The target was the mannose-1-phosphate guanyltransferase C-terminal domain-containing protein from Metazoa, possibly a single domain of it.

Target sequence: MSLLAQELSLKMRSTILKDAVIKSNSWLESCIVGWRCCVGKWVRMEGTTVLGEDVIVKDEMYINGGQVLPHKSIATSVPEPQIIM

Starting nanobody, numbered sequentially along the chain: QVKLQESGGGLVQPGESLTLSCAVSVRVDINRHDGWYRQAPGKQREMVASINSEGRTAYLDSVKGRFTVSRDNTKNTVKLQMNSLKPEDTAIYYCNAVVIYPDDFDDYWGQGTQVTVSS

Predicted complex (target, then binder):
Amino acid sequence: MSLLAQELSLKMRSTILKDAVIKSNSWLESCIVGWRCCVGKWVRMEGTTVLGEDVIVKDEMYINGGQVLPHKSIATSVPEPQIIM
Amino acid sequence: QVKLQESGGGLVQPGESLTLSCAVSVRVDINRHDGWYRQAPGKQREMVASINSEGRTAYLDSVKGRFTVSRDNTKNTVKLQMNSLKPEDTAIYYCNAVVIYPDDFDDYWGQGTQVTVSS
């Protein structure tokens, strides 16, 4: 497979708040990404995931229905809905 | 290039304290999010404490009240004060810095320092 010259992130029905960064190859569906969040590469978020402000999602994480409080970091996938506090 | 160097790990008894320190080679005026993570044998790496560029902190629930993260911008170091240590705190502790710029960020890790709390 020839990798695309640019690897794009998909953001369907998602709200990305000011100064948030979403790196390439990430897929977001029905998510809210709070202010100044950093979302890594190859991240998949769905299920009405909400990231509080200043949340970091490491590369290759999967989040399904995560309610992530501000200033937290996600370094382990969240395969089922839960609150990360 | 950014380099992170942890120090301060060691072997202690339950109830004792340790201070971990991380020297960060990037300038103090760089927007960054620093933190400490740990990984015990057979477990996944987990965030222990974080501190953002404004000084706001967050902690893993099991260490809240016992651990304190701080940053000394004059010395460009990030510290983790670990009090009331328990055997379950035994892990390799990693310093992490996320350097943030307008349209991207870079994620840097130290090599880790072992903390062992004897049972």
């Amino acid at each position: 497979m020839s990798l695309l010259a640019q690897e794009l992130s998909l953001k369907m029905r998602s709200t990305i708040l000011k100064d948030a960064v979403i790196k390439s190859n990430s897929w977001l569906e029905s998510c809210i990404v709070g202010w100044r969040c950093c979302v890594g590469k190859w991240v998949r978020m769905e299920g009405t995931t909400v990231l509080g402000e200043d949340v970091i999602v490491k590369d290759e994480m999967y989040i399904n229905g995560g309610q992530v409080l501000p200033h937290k970091s996600i370094a382990t996938s969240v395969p089922e809905p839960q609150i990360i506090m | 290039q950014v380099k992170l160097q942890e120090s301060g790990g060691g072997l202690v008894q339950p109830g004792e304290s340790l201070t971990l320190s991380c020297a960060v080679s990037v300038r103090v005026d760089i927007n960054r999010h620093d933190g400490w993570y740990r990984q015990a044998p057979g477990k996944q790496r987990e965030m222990v404490a974080s501190i953002n560029s404004e000084g706001r902190t967050a902690y893993l629930d099991s260490v809240k009240g016992r651990f304190t993260v701080s940053r000394d911008n004059t010395k460009n170091t990030v510290k983790l004060q670990m009090n009331s240590l328990k055997p379950e705190d035994t892990a390799i502790y990693y310093c992490n810095a996320v350097v943030i710029y307008p349209d991207d960020f870079d994620d840097y890790w130290g090599q880790g320092t072992q903390v062992t709390v004897s049972s």

All structures and binding outcomes described here were predicted by computation rather than measured.

The first round introduced D103G in the nanobody's CDR3, where Asp103 only grazed the target's Val21. The variant outperformed the starting design in silico and became the parent sequence. Gly103 made the same marginal contact, so the contacts did not explain the gain, although glycine may have eased the loop's conformation.

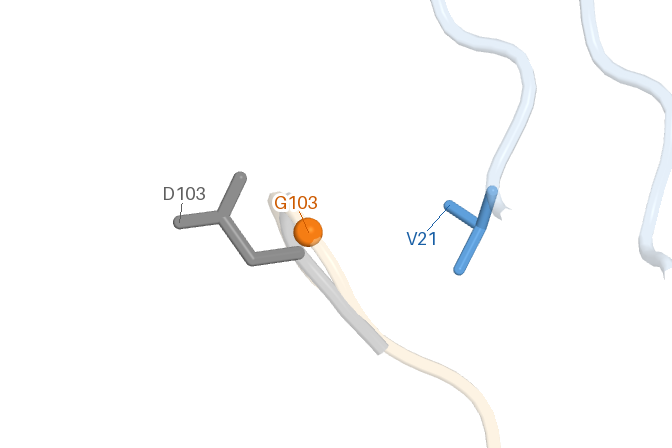
D103G beside target Val21, with the old side chain in gray, the new one in orange and target residues in blue. Each close-up shows one of several predicted models, with close polar atoms joined by dashes; some don't hold up in repeat predictions, and the text doesn't count them.

The second round tested D107Q, also in CDR3. Asp107 had rested against the target's Lys58 and formed a salt bridge with it. In silico, the variant greatly underperformed the parent sequence, and no reliable complex was predicted. Glutamine can form hydrogen bonds but carries no charge, so loss of the ion pair was a likely cause.

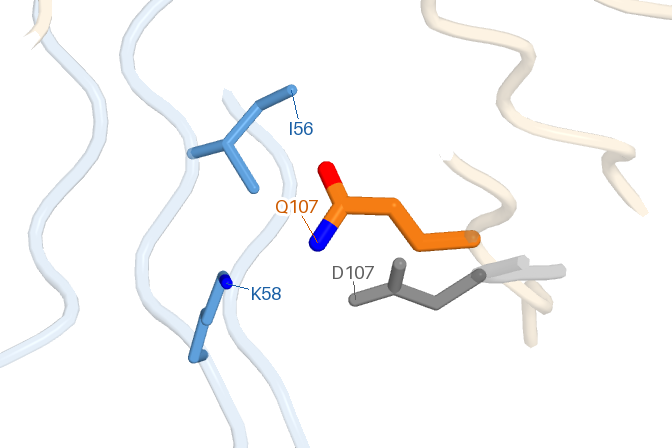
D107Q with target Ile56 and Lys58.

Round three combined S50N in CDR2 with V98S and F105Y in CDR3. Ser50 had hydrogen-bonded to the backbone of target His71, and Val98 had lain against target Ile56. Phe105 had covered the target's Val21, Lys23, Cys38 and Val39 while its backbone hydrogen-bonded to Lys23. The combination underperformed by a wide margin in silico, with no dependable binding mode. Added polarity at two hydrophobic contacts may have been costly, but no single substitution could be blamed.

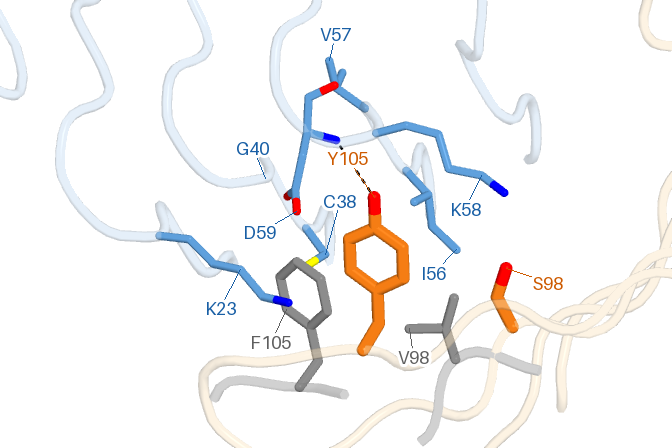
F105Y and V98S near target Lys23, Cys38 and Ile56.

H33G, Y59P and V98I followed in round four. His33 in CDR1 and Val98 both touched target Ile56, while Tyr59 in CDR2 made a backbone hydrogen bond to target Lys72. This variant heavily underperformed the parent sequence in silico and could not be placed with confidence. Glycine removed a contacting side chain, proline constrained the backbone and removed its amide hydrogen, and isoleucine added bulk; any of these could have contributed.

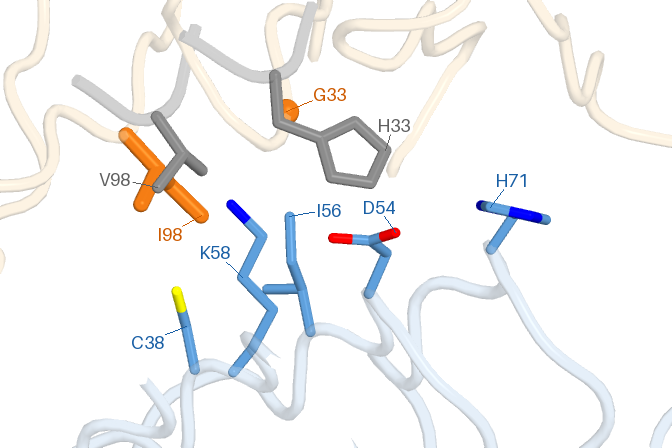
V98I and H33G around target Ile56, with Asp54 and His71 also drawn.

Round five brought together V28S, H33R and D104Y. Val28 in CDR1 had no persistent target contact, His33 leaned on target Ile56, and Asp104 in CDR3 formed a salt bridge with target Lys23. The set underperformed severely in silico, leaving no trustworthy complex. Losing the charge opposite Lys23 was one plausible reason, though the effects could not be separated.

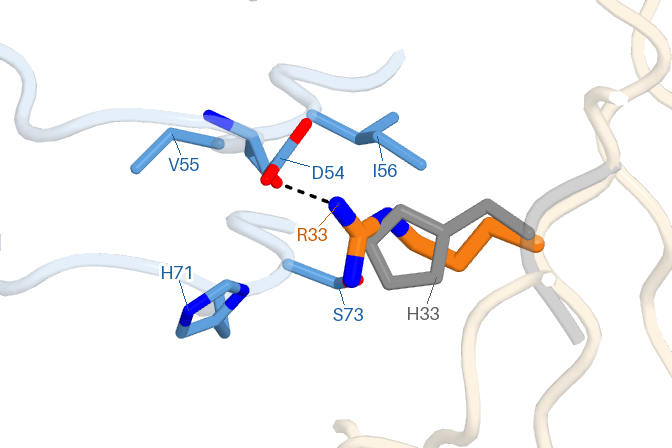
H33R among target Asp54, Ile56, His71 and Ser73.

In round six, D106Q replaced a CDR3 aspartate that only brushed target Lys23. The variant fell far behind, underperforming the parent sequence in silico, and its placement was unresolved. So slight a contact did not account for the loss. Asp106 may have shaped the loop or supplied negative charge near the lysine.

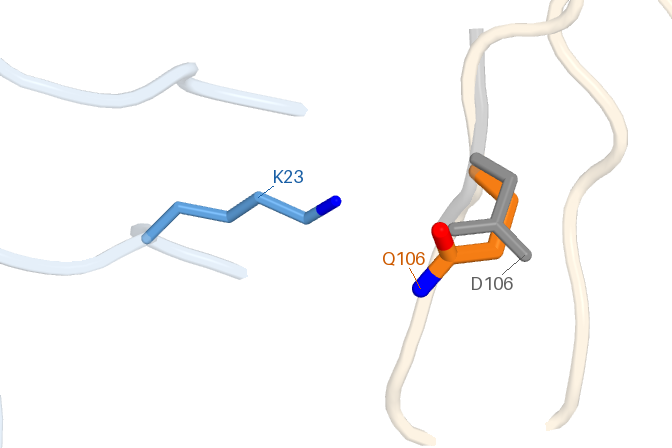
D106Q beside target Lys23.

Round seven comprised R56S, D104E and D107E. Arg56 in CDR2 had lain against target His71, and the two aspartates had paired with target Lys23 and Lys58, respectively. Together the substitutions greatly underperformed in silico. Both glutamates kept their salt bridges, and Glu104 also leaned on Lys23, but Glu107 no longer packed against Lys58 and Ser56 merely skimmed target Glu53 and His71. The nanobody shifted: His33 reached target Arg36, while framework Tyr37 lost its contacts with target Lys58 and Ser73. Preserving the ion pairs was not enough, perhaps because longer acids or the missing arginine altered the fit.

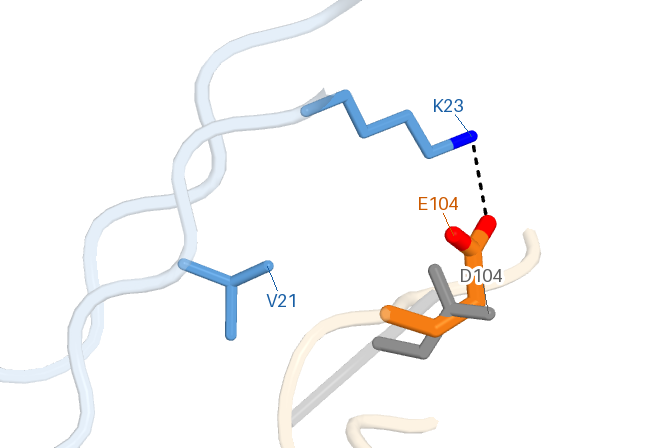
D104E with target Val21 and Lys23.

The eighth round made F105R alone, replacing the ring that covered the target's Val21, Lys23, Cys38 and Val39. A large deficit followed in silico, the variant underperforming the parent sequence with no credible pose. A flexible, positively charged side chain probably suited neither this largely nonpolar patch nor the neighboring lysine.

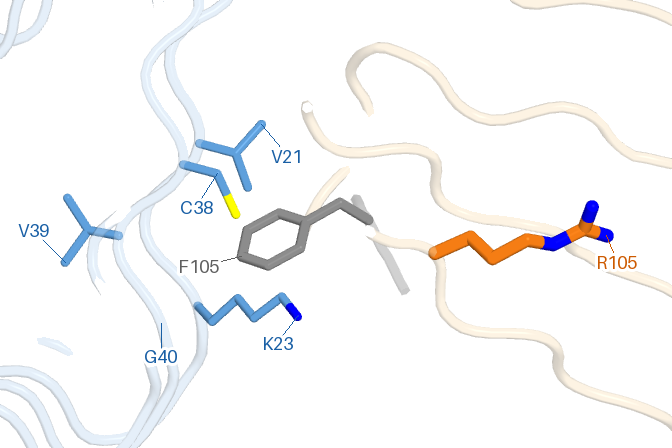
F105R facing target Val21, Lys23, Cys38 and Val39.

Round nine examined H33D, at the CDR1 position that touched target Ile56. It underperformed drastically in silico and gave no reliable complex. The short carboxylate probably covered the isoleucine poorly and may have been repelled by nearby target Asp54.

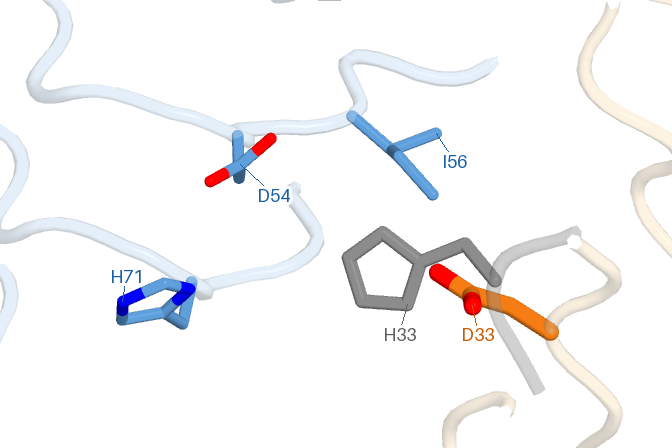
H33D near target Asp54, Ile56 and His71.

In round ten, T57R changed a CDR2 residue with no lasting target contact. The variant roughly matched the parent sequence in silico and was not carried forward. Arg57 also stayed clear of the target, which presumably explained why the added size and charge mattered so little.

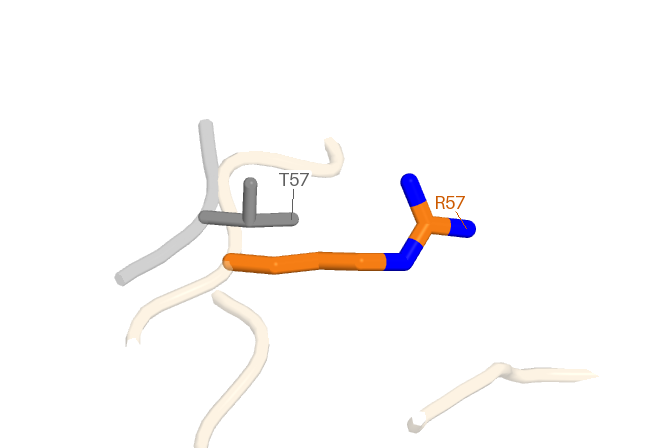
T57R, with no target residue close enough to be drawn.

Round eleven tested D104Y by itself, replacing the salt-bridge partner of target Lys23. In silico it underperformed the parent sequence by a large margin, and no binding mode was established. A neutral, bulky ring could not reproduce the ion pair. This substitution alone could therefore have accounted for the result of round five.

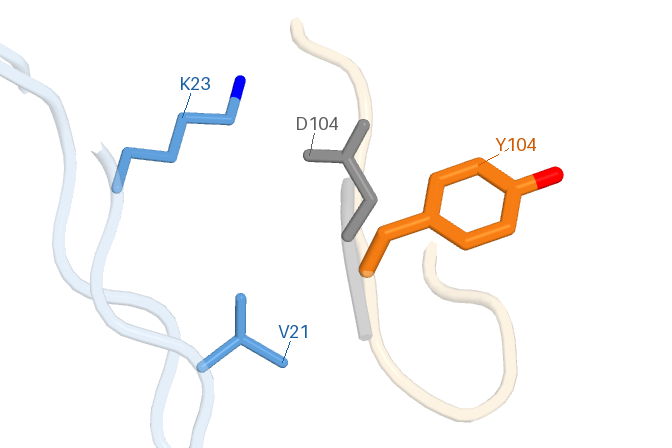
D104Y beside target Val21 and Lys23.

Round twelve combined H33R, N96D and G103D. His33 had touched target Ile56, Asn96 in CDR3 had hydrogen-bonded to target Lys58, and Gly103 had grazed target Val21. The variant outperformed the parent sequence in silico and replaced it, carrying all three substitutions forward. Arg33 kept the Ile56 contact, lay against target His71, and hydrogen-bonded to target Ser73 and the backbone of Asp54, His71 and Lys72. Asp96 formed a salt bridge with Lys58, while the restored Asp103 remained peripheral. Arginine's reach and hydrogen-bond donors, together with a further acid at Lys58, plausibly explained the gain, although neither was tested alone.

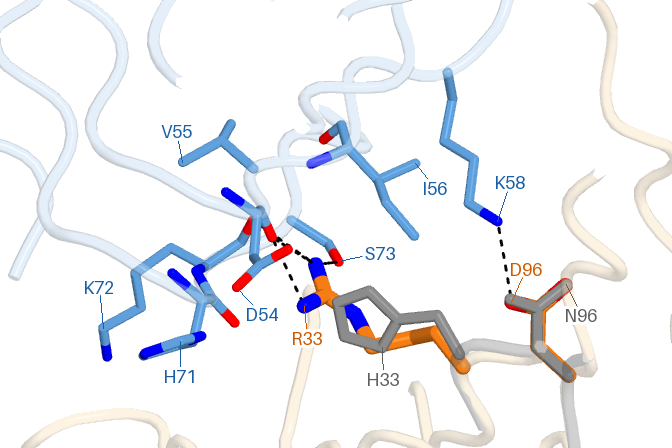
H33R and N96D with target Asp54, Ile56, Lys58, His71, Lys72 and Ser73.

In round thirteen, F105Y was made on its own, adding a hydroxyl to the ring seated on the target's Val21, Lys23, Cys38 and Val39. The variant markedly underperformed the new parent sequence in silico and could not be positioned reliably. The patch apparently had little tolerance for extra length or polarity at the ring's tip.

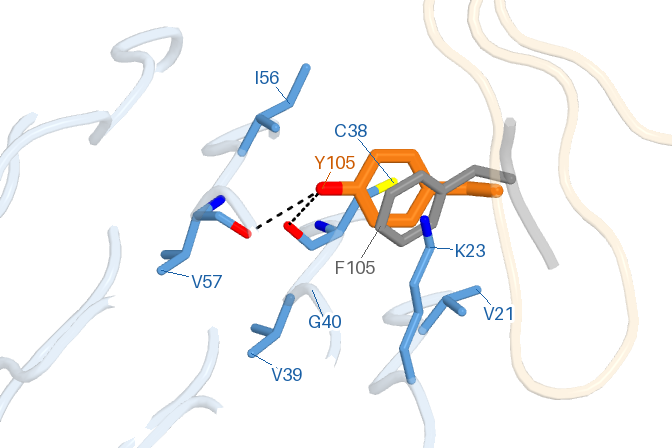
F105Y near target Val21, Lys23, Cys38, Val39 and Ile56.

Round fourteen joined Y59L, D96F and D104E. The backbone of Tyr59 had bonded to target Lys72, while Asp96 and Asp104 had paired with target Lys58 and Lys23. The result underperformed sharply in silico, with no convincing complex. Phenylalanine placed an uncharged ring where an acid had met Lys58, a likely cost that could not be distinguished from the other changes.

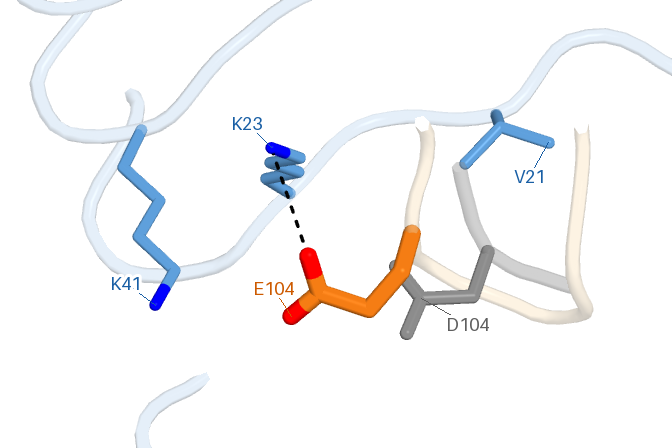
D104E with target Val21, Lys23 and Lys41.

Y59T, D96H and V98I made up round fifteen, altering the residues that met the target's Lys72, Lys58 and Ile56, respectively. This combination greatly underperformed the parent sequence in silico and yielded no dependable pose. Histidine lacked the negative charge of Asp96 and isoleucine may have crowded Ile56, though neither explanation was isolated.

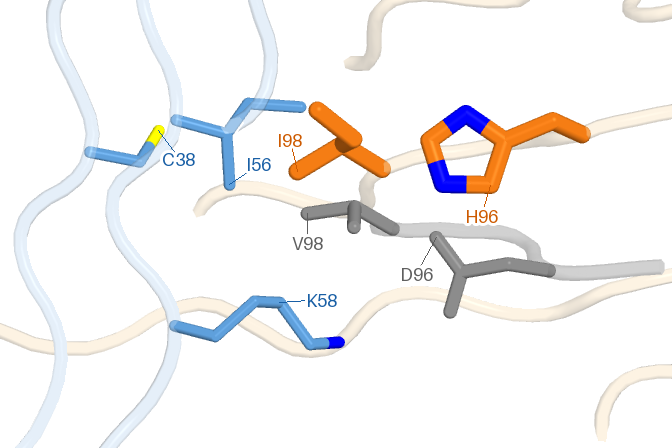
V98I and D96H near target Cys38, Ile56 and Lys58.

Round sixteen introduced N52Q, Y59L and D96E. Asn52 in CDR2 had lightly touched target Asp54 and His71, Tyr59 had bonded through its backbone to target Lys72, and Asp96 had paired with target Lys58. In silico, the variant underperformed heavily. The nanobody moved, with Gln52 contacting target Arg36 and hydrogen-bonding to Asp54. Leu59 lost steady contact, and Glu96 gave up the salt bridge, only grazing target Ile56. Arg33 turned toward Arg36, losing Ile56 and its bonds to the His71 and Lys72 backbone. The new contacts apparently did not compensate for those lost.

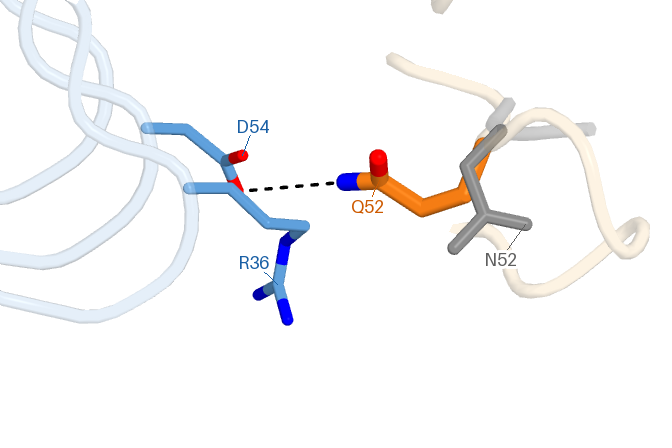
N52Q with target Arg36 and Asp54, the earlier nanobody superimposed on the variant's pose.

Round seventeen made V98A, D103E and F105L in CDR3. Val98 had rested on target Ile56, Asp103 had brushed target Val21, and Phe105 had covered the patch around target Cys38. The variant underperformed the parent sequence by a wide margin in silico. Ala98 scarcely reached Ile56, and Glu103 only grazed target Lys23. Leu105 touched Cys38 and Ile56 but lost Val21, Lys23 and Val39. The nanobody's Ile100 also left Cys38, and its Tyr37 left target Lys58. The smaller side chains probably filled the surface less well, despite a new backbone hydrogen bond between framework Asp61 and target Met85.

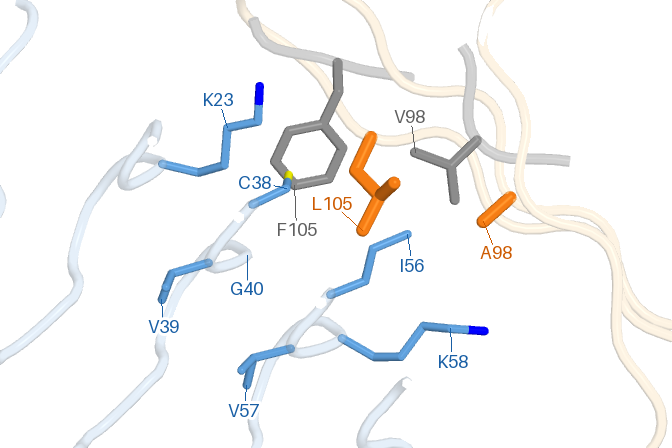
F105L and V98A near target Lys23, Cys38, Val39 and Ile56.

Round eighteen isolated F105L, again replacing the ring over the target's Val21, Lys23, Cys38 and Val39. It underperformed severely in silico, without a reliable binding mode. Taken with the arginine and tyrosine variants, this suggested that the site favored a broad, flat, nonpolar ring, and that hydrophobicity alone was insufficient.

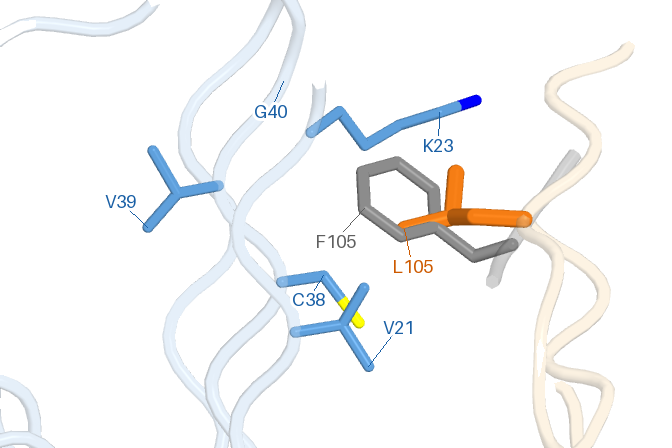
F105L with target Val21, Lys23, Cys38 and Val39, the variant superimposed on the parent's pose.

Round nineteen combined A58G, D96N and V98Y. Ala58 in CDR2 had touched target His71, Asp96 had paired with target Lys58, and Val98 had lain against target Ile56. The variant greatly underperformed the parent sequence in silico, and its placement remained uncertain. A lost methyl group, a lost charge and a much bulkier residue beside Ile56 were all possible causes.

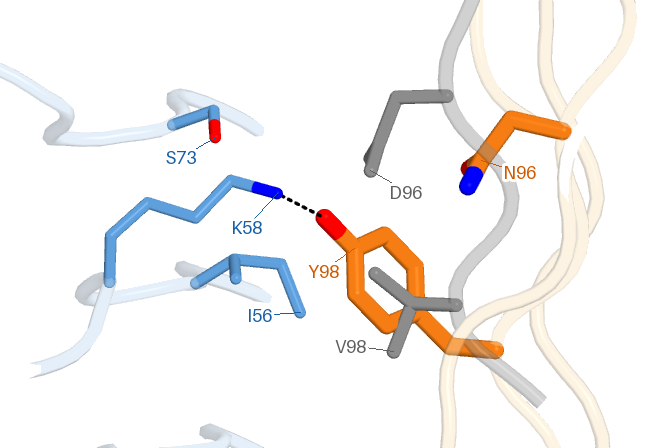
V98Y and D96N with target Ile56, Lys58 and Ser73.

The best design overall came from round twelve. Because position 103 had reverted, it differed from the start only by H33R and N96D. It far outperformed the starting nanobody in silico, although its interface was predicted with only moderate confidence.

Final sequence: QVKLQESGGGLVQPGESLTLSCAVSVRVDINRRDGWYRQAPGKQREMVASINSEGRTAYLDSVKGRFTVSRDNTKNTVKLQMNSLKPEDTAIYYCDAVVIYPDDFDDYWGQGTQVTVSS

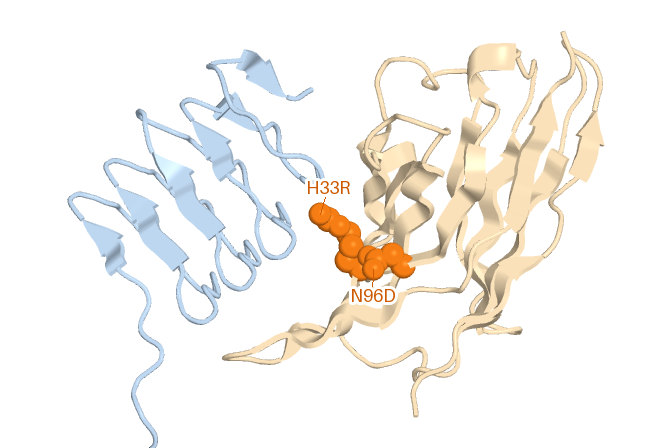
The final complex, with the target in pale blue, the nanobody in pale orange and side chains differing from the start as orange spheres.

The predictions favored a binder that met the target's lysines with short acids: Asp104 opposite Lys23, and Asp96 and Asp107 opposite Lys58, with Asp106 also retained. They favored phenylalanine at position 105 over the target's Val21, Lys23, Cys38 and Val39, supported by Ile100 on Cys38 and a compact Val98 on Ile56. At position 33, the best design used arginine to bridge the target's Asp54 backbone and its His71 to Ser73 stretch. The nanobody's Ser50, Arg56, Ala58 and Tyr59 also held that stretch, while framework Tyr37, Gln44, Met47 and Trp109 extended the contact across target Lys58 and Lys72 to Thr76.

The predictions disfavored replacing Phe105, placing aspartate at position 33, or neutralizing the acids at 104, 106 and 107. Lengthening the salt-bridging aspartates or altering positions 59 and 98 also appeared unfavorable, though only in combination with other substitutions. Positions 57 and 103, which made little or no target contact, tolerated change.